Side-chain edits in a minibinder against a DUF1642 domain-containing protein

The target was a DUF1642 domain-containing protein from Bacillales.

Target sequence: MFNINIDTSKLYSDLEKICSWEDWYKIEIDIFHTDEWPETSIERLEEDLERPVEIIEGCEWDSTTNSYDVSPEIMHLYEKTRQKVFAILEPEADEENKQHPELYGKRCIYCRIWTRDFSKQKCPKCSNELLDFPLNEWD

Starting binder sequence: MREQLIKLFNLPPSEVSNEVIREVLAYFKEKLAKARELYKSDSAADKSKMHMIIGRTDFVSSVVYDILRERNQ

Here is the predicted structure of the unmutated complex.
Amino acid sequence: MFNINIDTSKLYSDLEKICSWEDWYKIEIDIFHTDEWPETSIERLEEDLERPVEIIEGCEWDSTTNSYDVSPEIMHLYEKTRQKVFAILEPEADEENKQHPELYGKRCIYCRIWTRDFSKQKCPKCSNELLDFPLNEWD
Amino acid sequence: MREQLIKLFNLPPSEVSNEVIREVLAYFKEKLAKARELYKSDSAADKSKMHMIIGRTDFVSSVVYDILRERNQ
Repeated sequence: MFNINIDTSKLYSDLEKICSWEDWYKIEIDIFHTDEWPETSIERLEEDLERPVEIIEGCEWDSTTNSYDVSPEIMHLYEKTRQKVFAILEPEADEENKQHPELYGKRCIYCRIWTRDFSKQKCPKCSNELLDFPLNEWD
Repeated sequence: MREQLIKLFNLPPSEVSNEVIREVLAYFKEKLAKARELYKSDSAADKSKMHMIIGRTDFVSSVVYDILRERNQ
């Protein structure tokens, strides 16, 4: 697992100044060190998508997956922050996502579980904050 | 694809067909190919879009595993 120290004071200060995707990219690199994350994250995720096909065809399955090579704490902060930045920089796309609640889930990044119960704010397993995770693509 | 994602997300696990699962997985494999292209870009927006694809694909993967786990019980 790739270990990163996050300067949260600098993160919050930089977020107050966000005006463009270039500002977010700088935060991604300088605060989250995303250019240092293993390049294999996509490859691992491709493997994660292959296993369900094998299971459907009768193979044994393995419930353990890890698509990112960083700690859950870092991933949770990253995803939460990116979603806030998306709402600032792409407000029309963000509002369109909210019009499709059938394509939403609430997810615990720590436990990798999800729920359709939108009234839940905390993970029933670990009590960490659940994040809203829209699947609607705006492209 | 939107219709298939709605089925994946909202139907009880026993009612989600293998065909829906295969179609969703194929779609996100295609999105990961796009993420590989975006990884090569120097554009900040492209890099952020790459991470968005990775995050959403990971979430959909976890939903599919949950469905298969429930069906195996």

All structures and effects on binding described here were computational predictions rather than measurements.

1. Ile21Met, Val63Pro and Arg69Gln, made together in the starting binder, were predicted to leave binding essentially unchanged and were not kept. Met21 lay against target Ile56 as the isoleucine had, while Pro63 and Gln69 largely withdrew from target Trp114 and Trp61, respectively. Those two aromatic contacts appeared dispensable in this setting.

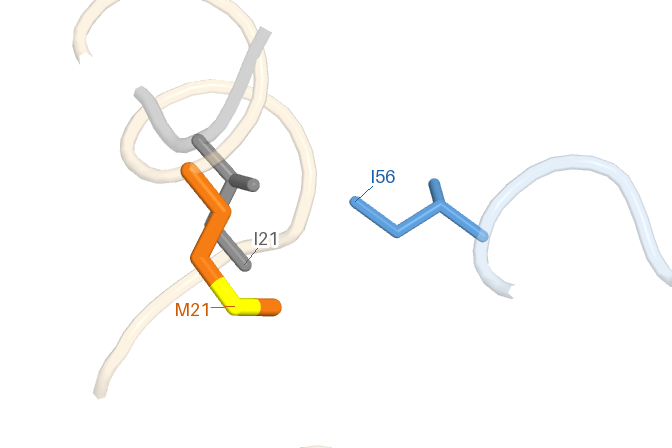
Ile21Met beside target Ile56, with the old side chain gray, the new one orange and the target residue blue. Throughout, dashed lines are the polar contacts of just the one model drawn; the text counts only contacts that most of the models share.

2. Lys29Asp, Lys49Pro and Asp66Ala were predicted to weaken binding greatly. Lys29 had formed a salt bridge with target Glu50, Lys49 had rested on target Trp138, and Asp66 had hydrogen-bonded to target Trp114. The variant could not be placed reliably. Repulsion from target Glu50 or distortion of binder helix 3 by proline was plausible, but neither was isolated.

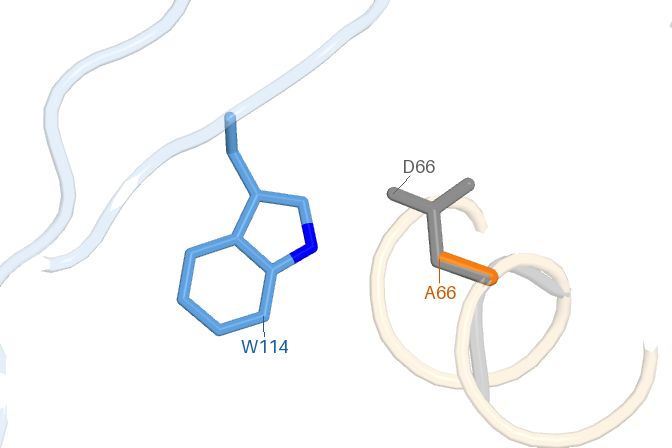
Asp66Ala near target Trp114, with the variant laid onto the earlier design's pose.

3. Phe9Gln was predicted to be tolerated, and the starting binder remained the best design so far. In helix 1, Phe9 had contacted target Leu103, Tyr104, Trp114 and Leu135. Glutamine still reached target Tyr104 and Leu135 and hydrogen-bonded to the Tyr104 backbone, which may have offset the loss of the ring.

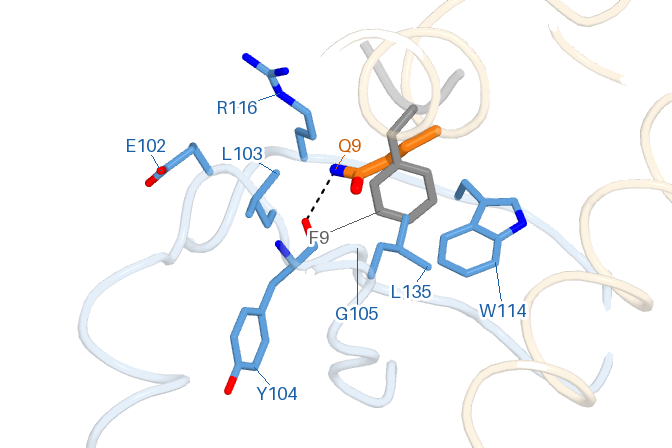
Phe9Gln among target Leu103, Tyr104, Trp114 and Leu135.

4. Ile21Ala, Lys29Arg and Lys31Arg, all in helix 2, were predicted to strengthen binding greatly, and this variant became the best design so far. Lys31 had lacked a steady partner, whereas Arg31 formed salt bridges with target Glu137 and Asp139. Arg29 stayed against target Leu49 and exchanged the salt bridge to target Glu50 for a hydrogen bond to the Leu49 backbone. Ala21 gave up target Ile56 and only grazed Val53. Arginine's broad, charged tip probably suited the target's acidic C-terminal tail, although the edits' contributions could not be separated.

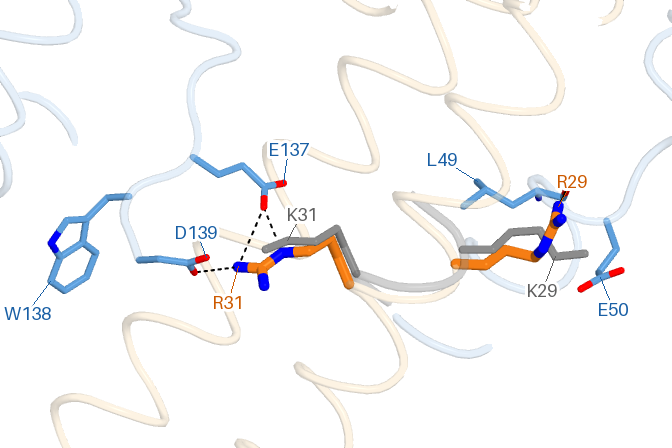
Lys29Arg and Lys31Arg with target Leu49, Glu50, Glu137 and Asp139.

5. Val63Tyr was predicted to make little difference and was not retained. The tyrosine, in helix 3, only brushed target Arg112 and Trp114, so its larger ring apparently found little additional surface to bury.

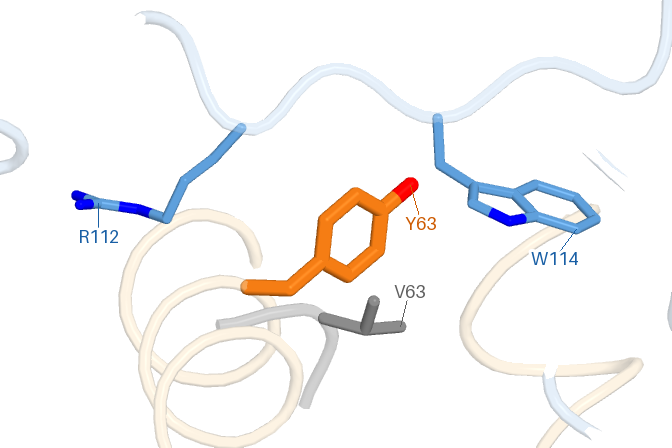
Val63Tyr beside target Arg112 and Trp114.

6. The combination of Asn10Val, Ala44Pro and Tyr65Arg was predicted to be neutral and was set aside. Val10 replaced hydrogen bonds to target Glu102 and Arg116 with simple contact against Glu102, and Pro44 kept only target Tyr25. Tyr65 had touched target Ile56 and Trp61 and bonded to the backbone of Asp48 and Arg51. Arg65 instead paired with target Asp48 but approached the target's positive Arg51 and Arg112, so attraction and repulsion may have balanced.

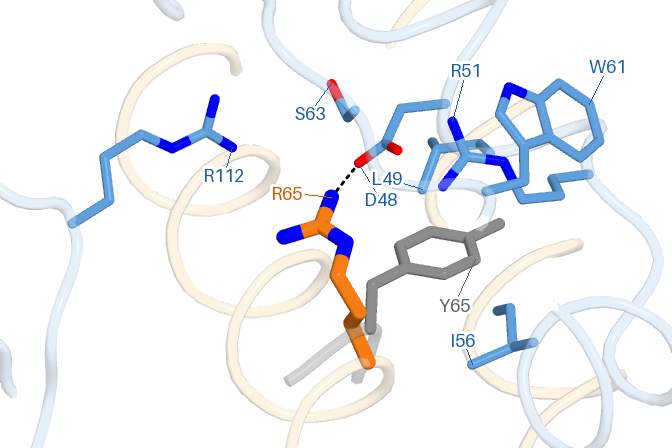
Tyr65Arg with target Asp48, Arg51, Ile56, Trp61 and Arg112.

7. Gly55Ser, Asp58Val and Phe59Tyr, in helix 3, were predicted to be tolerated without benefit and were not kept. Ser55 gained a hydrogen bond to target Glu79, and Tyr59 preserved the ring's contacts with target Arg107, Trp114, Phe133 and Leu135. Val58 traded salt bridges to target Arg107 and Arg112 for packing against Leu45 and Ser67. Gains and losses may have cancelled.

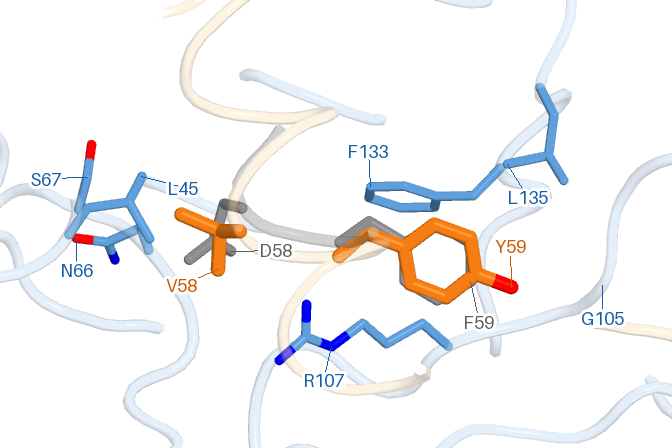
Phe59Tyr and Asp58Val with target Leu45, Ser67, Arg107, Phe133 and Leu135.

8. Asp58Ile alone was predicted to weaken binding. Like valine, isoleucine lay against target Leu45 and Ser67 and could not pair with target Arg107 and Arg112. A nonpolar group probably suited these charged neighbours poorly. The valine variant may have avoided that cost through its smaller size or its accompanying edits.

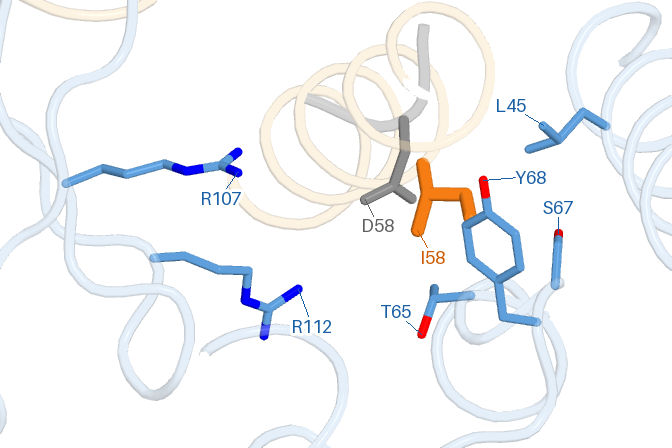
Asp58Ile among target Leu45, Ser67, Arg107 and Arg112.

9. Leu32Asn, Ala45Ile and Arg56Phe were predicted to be severely damaging, and no dependable bound arrangement emerged. Previously, Leu32 had covered target Leu45 and Glu46, Ala45 had met target Trp21, and Arg56 had hydrogen-bonded to the target backbone at Pro134 and Asn136. Phenylalanine could not supply those bonds, though polarity at binder position 32 or bulk at 45 may also have mattered.

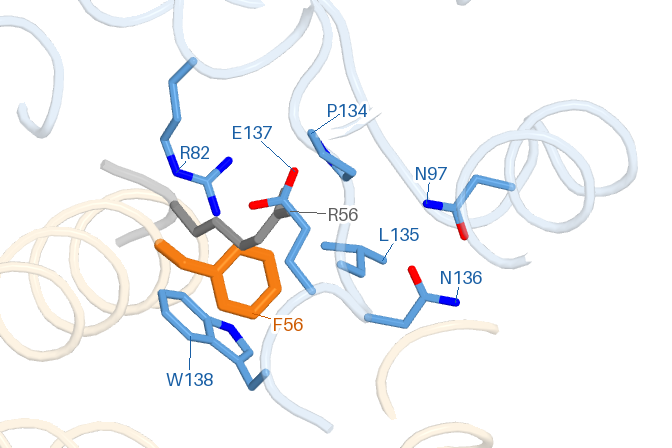
Arg56Phe near target Pro134, Leu135 and Asn136.

10. Together, Leu5Pro, Leu25Glu and Ser48Asp were predicted to weaken binding sharply. The two leucines had made only marginal contacts, and Ser48 had sat against target Trp21. With the variant's placement uncertain, the causes remained speculative: proline may have disturbed helix 1, and the new carboxylates may have been repelled by the target's acidic helices.

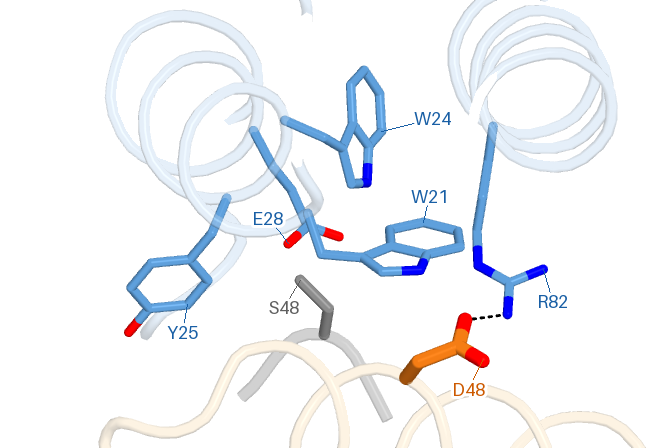
Ser48Asp with target Trp21, Tyr25, Glu28 and Arg82.

11. The variant carrying Phe9Leu, Val60Ala and Arg69Glu was predicted to bind much more weakly. Phe9 had contacted target Trp114, Arg116 and Leu135, while the other two positions had touched the target only lightly. The binder shifted, and none of the new side chains held a steady contact. Since Phe9Gln had been tolerated in the starting binder, loss of the ring alone was an unconvincing explanation.

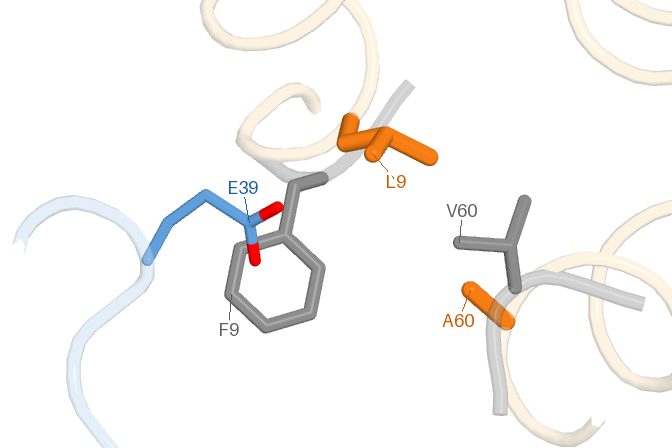
Phe9Leu and Val60Ala with target Glu39, the old binder laid onto the new pose.

12. Lys47Ala, Ser48Tyr and Arg56Ile were predicted to be highly damaging. The original residues had engaged target Tyr25, Trp21 and the backbone of Pro134 and Asn136, respectively, and the variant had no reliable position on the target. Tyrosine may have crowded its site. Removal of binder Arg56 again coincided with a large loss, but again alongside other edits.

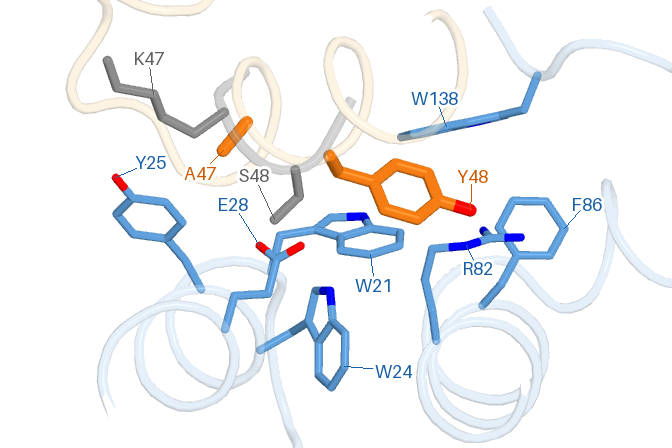
Ser48Tyr and Lys47Ala near target Trp21, Tyr25 and Glu28, with the variant laid onto the earlier design's pose.

13. Asn72Leu, near the end of helix 3, was predicted to weaken binding. Asparagine had scarcely reached target Ile56, whereas leucine settled against both Ile56 and Glu57. Elsewhere, binder Phe59 lost target Leu135 and binder Ile67 lost target Trp114, suggesting that the local gain came at the expense of packing along the helix.

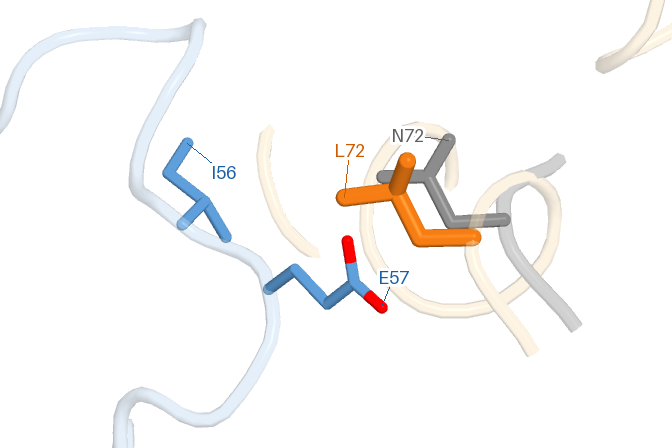
Asn72Leu beside target Ile56 and Glu57, with the old binder laid onto the new pose.

14. Asp58Glu was predicted to leave binding about the same and was not adopted. Despite keeping the charge, glutamate lost the salt bridges to target Arg107 and Arg112. It lay against target Leu45, Asn66 and Ser67 and hydrogen-bonded to the Ser67 backbone. The bridges thus seemed replaceable, here perhaps by a polar contact that isoleucine could not offer.

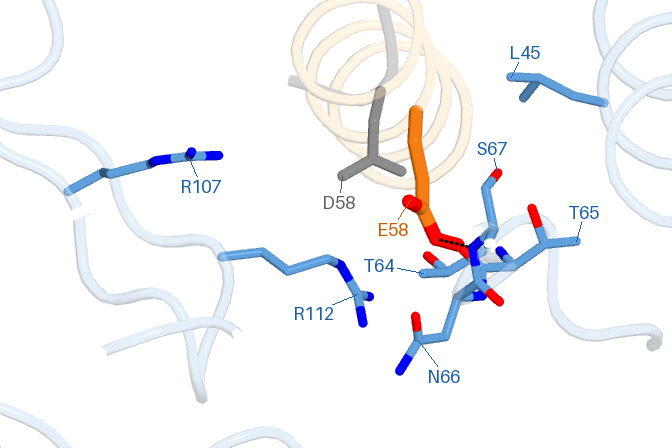
Asp58Glu with target Leu45, Asn66, Ser67, Arg107 and Arg112.

15. Leu25Met was predicted to be advantageous and was carried forward into the best design so far. Leucine, in helix 2, had only skimmed target Leu49 and Val53, while methionine packed against target Leu49 and Ile56. Its longer, flexible chain probably reached this hydrophobic patch more easily. Binder Tyr65 also gained a hydrogen bond to target Arg51, and binder Arg71 a salt bridge to target Glu57.

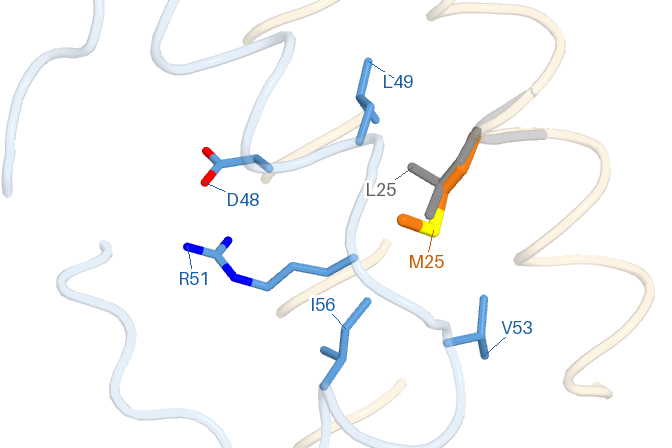
Leu25Met among target Leu49, Val53 and Ile56.

16. Thr57Phe, in helix 3, was predicted to weaken binding greatly. Threonine had touched target Leu45, and the ring reached Leu49 as well. However, binder Arg29 lost target Glu50, and binder His51 moved from target Thr34 to Trp37. The added bulk may have altered how the helices sat, although the contacts did not explain so large an effect.

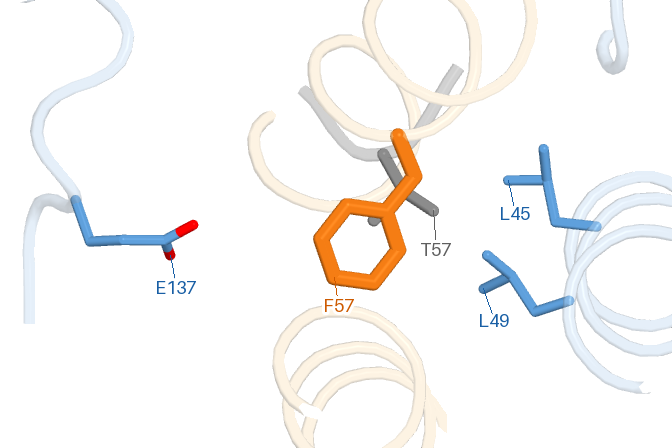
Thr57Phe with target Leu45, Leu49 and Glu137.

17. Ile6Leu, Lys47Arg and Lys49Tyr were predicted to be tolerated but were not retained. Leu6 preserved contact with target Glu102 and Leu103. Arg47 added a hydrogen bond to its existing partner, target Tyr25, and the previously unengaged position 49 bonded to target Asp139. These bonds may have gained little over bonds to water.

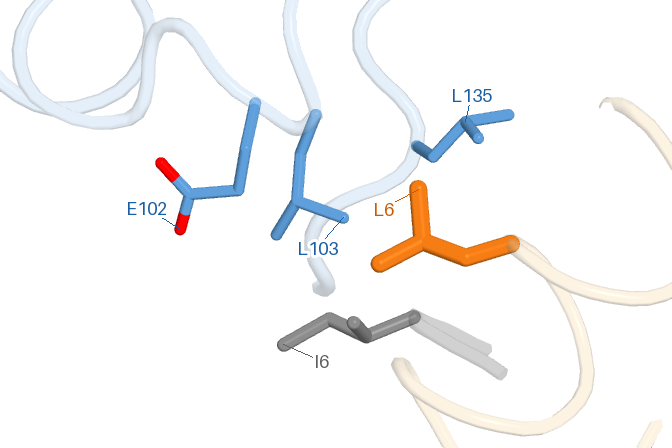
Ile6Leu beside target Glu102, Leu103 and Leu135.

18. For Tyr39Glu, no appreciable change in binding was predicted, and tyrosine was kept. The ring, in helix 2, had leaned on target Glu39, whereas the new side chain made only faint contact with target Ile42. The ring's contact therefore seemed to contribute little.

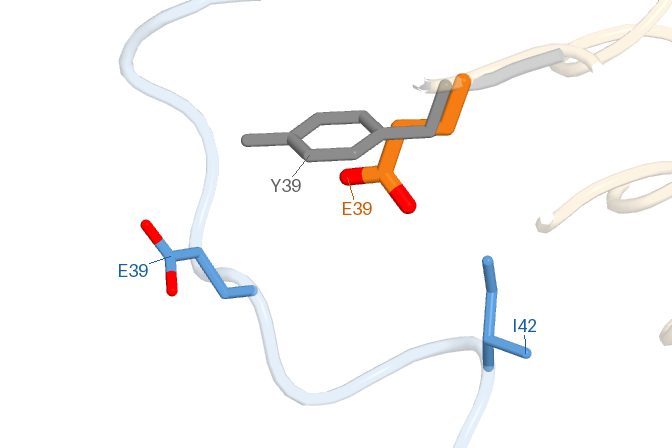
Binder Tyr39Glu near target Glu39 and Ile42.

19. Ser48Gly was predicted to be neutral, leaving the best design so far unchanged. Glycine lost both the contact with target Trp21 and the hydrogen bond to target Glu28. Serine thus appeared unnecessary, and any harm from aspartate or tyrosine here had more likely come from added charge or bulk.

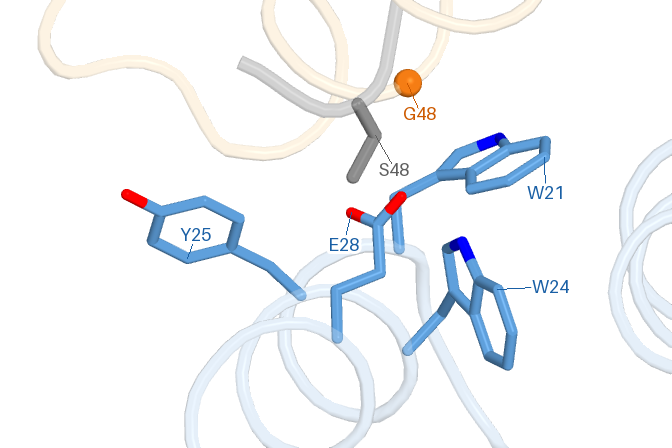
Ser48Gly with target Trp21, Trp24, Tyr25 and Glu28.

The best design overall was variant 15, carrying Ile21Ala, Leu25Met, Lys29Arg and Lys31Arg. It was predicted to bind much more strongly than the starting binder, with a confidently modelled interface.

Final binder sequence: MREQLIKLFNLPPSEVSNEVAREVMAYFRERLAKARELYKSDSAADKSKMHMIIGRTDFVSSVVYDILRERNQ

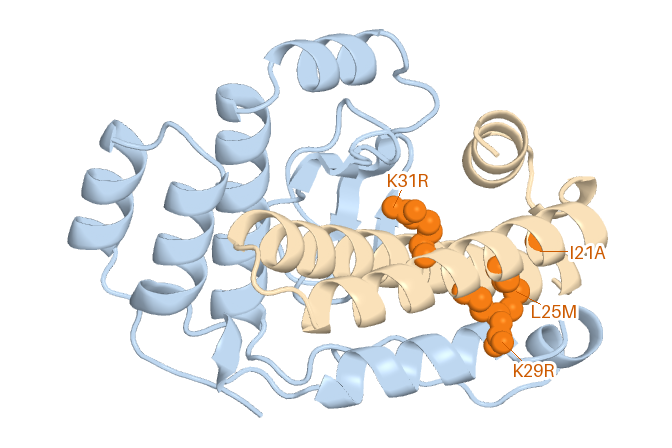
The final complex, with the target pale blue, the binder pale orange and side chains that differ from the start as orange spheres.

In binder helix 2, the predictions favored a flexible hydrophobic residue, Met25, against target Leu49 and Ile56. They also favored Ala21, Arg29 and Arg31 as a group, with Arg31 facing the target's acidic tail. Binder Leu32 and Arg36 supplied packing and a salt bridge around target Leu45 and Glu46, though neither was edited alone.

In helix 3, the favored arrangement had an aromatic residue at position 59 against target Trp114, Phe133 and Leu135, a compact residue at 57, and an acidic residue in preference to isoleucine at 58. Keeping Arg56 and a small residue at 48 appeared prudent, on evidence from combined edits. In helix 1, position 6 accepted isoleucine or leucine against target Leu103, and position 9 accepted phenylalanine or glutamine.

The predictions disfavored phenylalanine at binder position 57 and leucine at 72, although both added local contacts. They also disfavored the combinations that put acidic residues at 25, 29 or 48 together with proline at 5 or 49, whereas variants with proline at 44 or 63 were tolerated.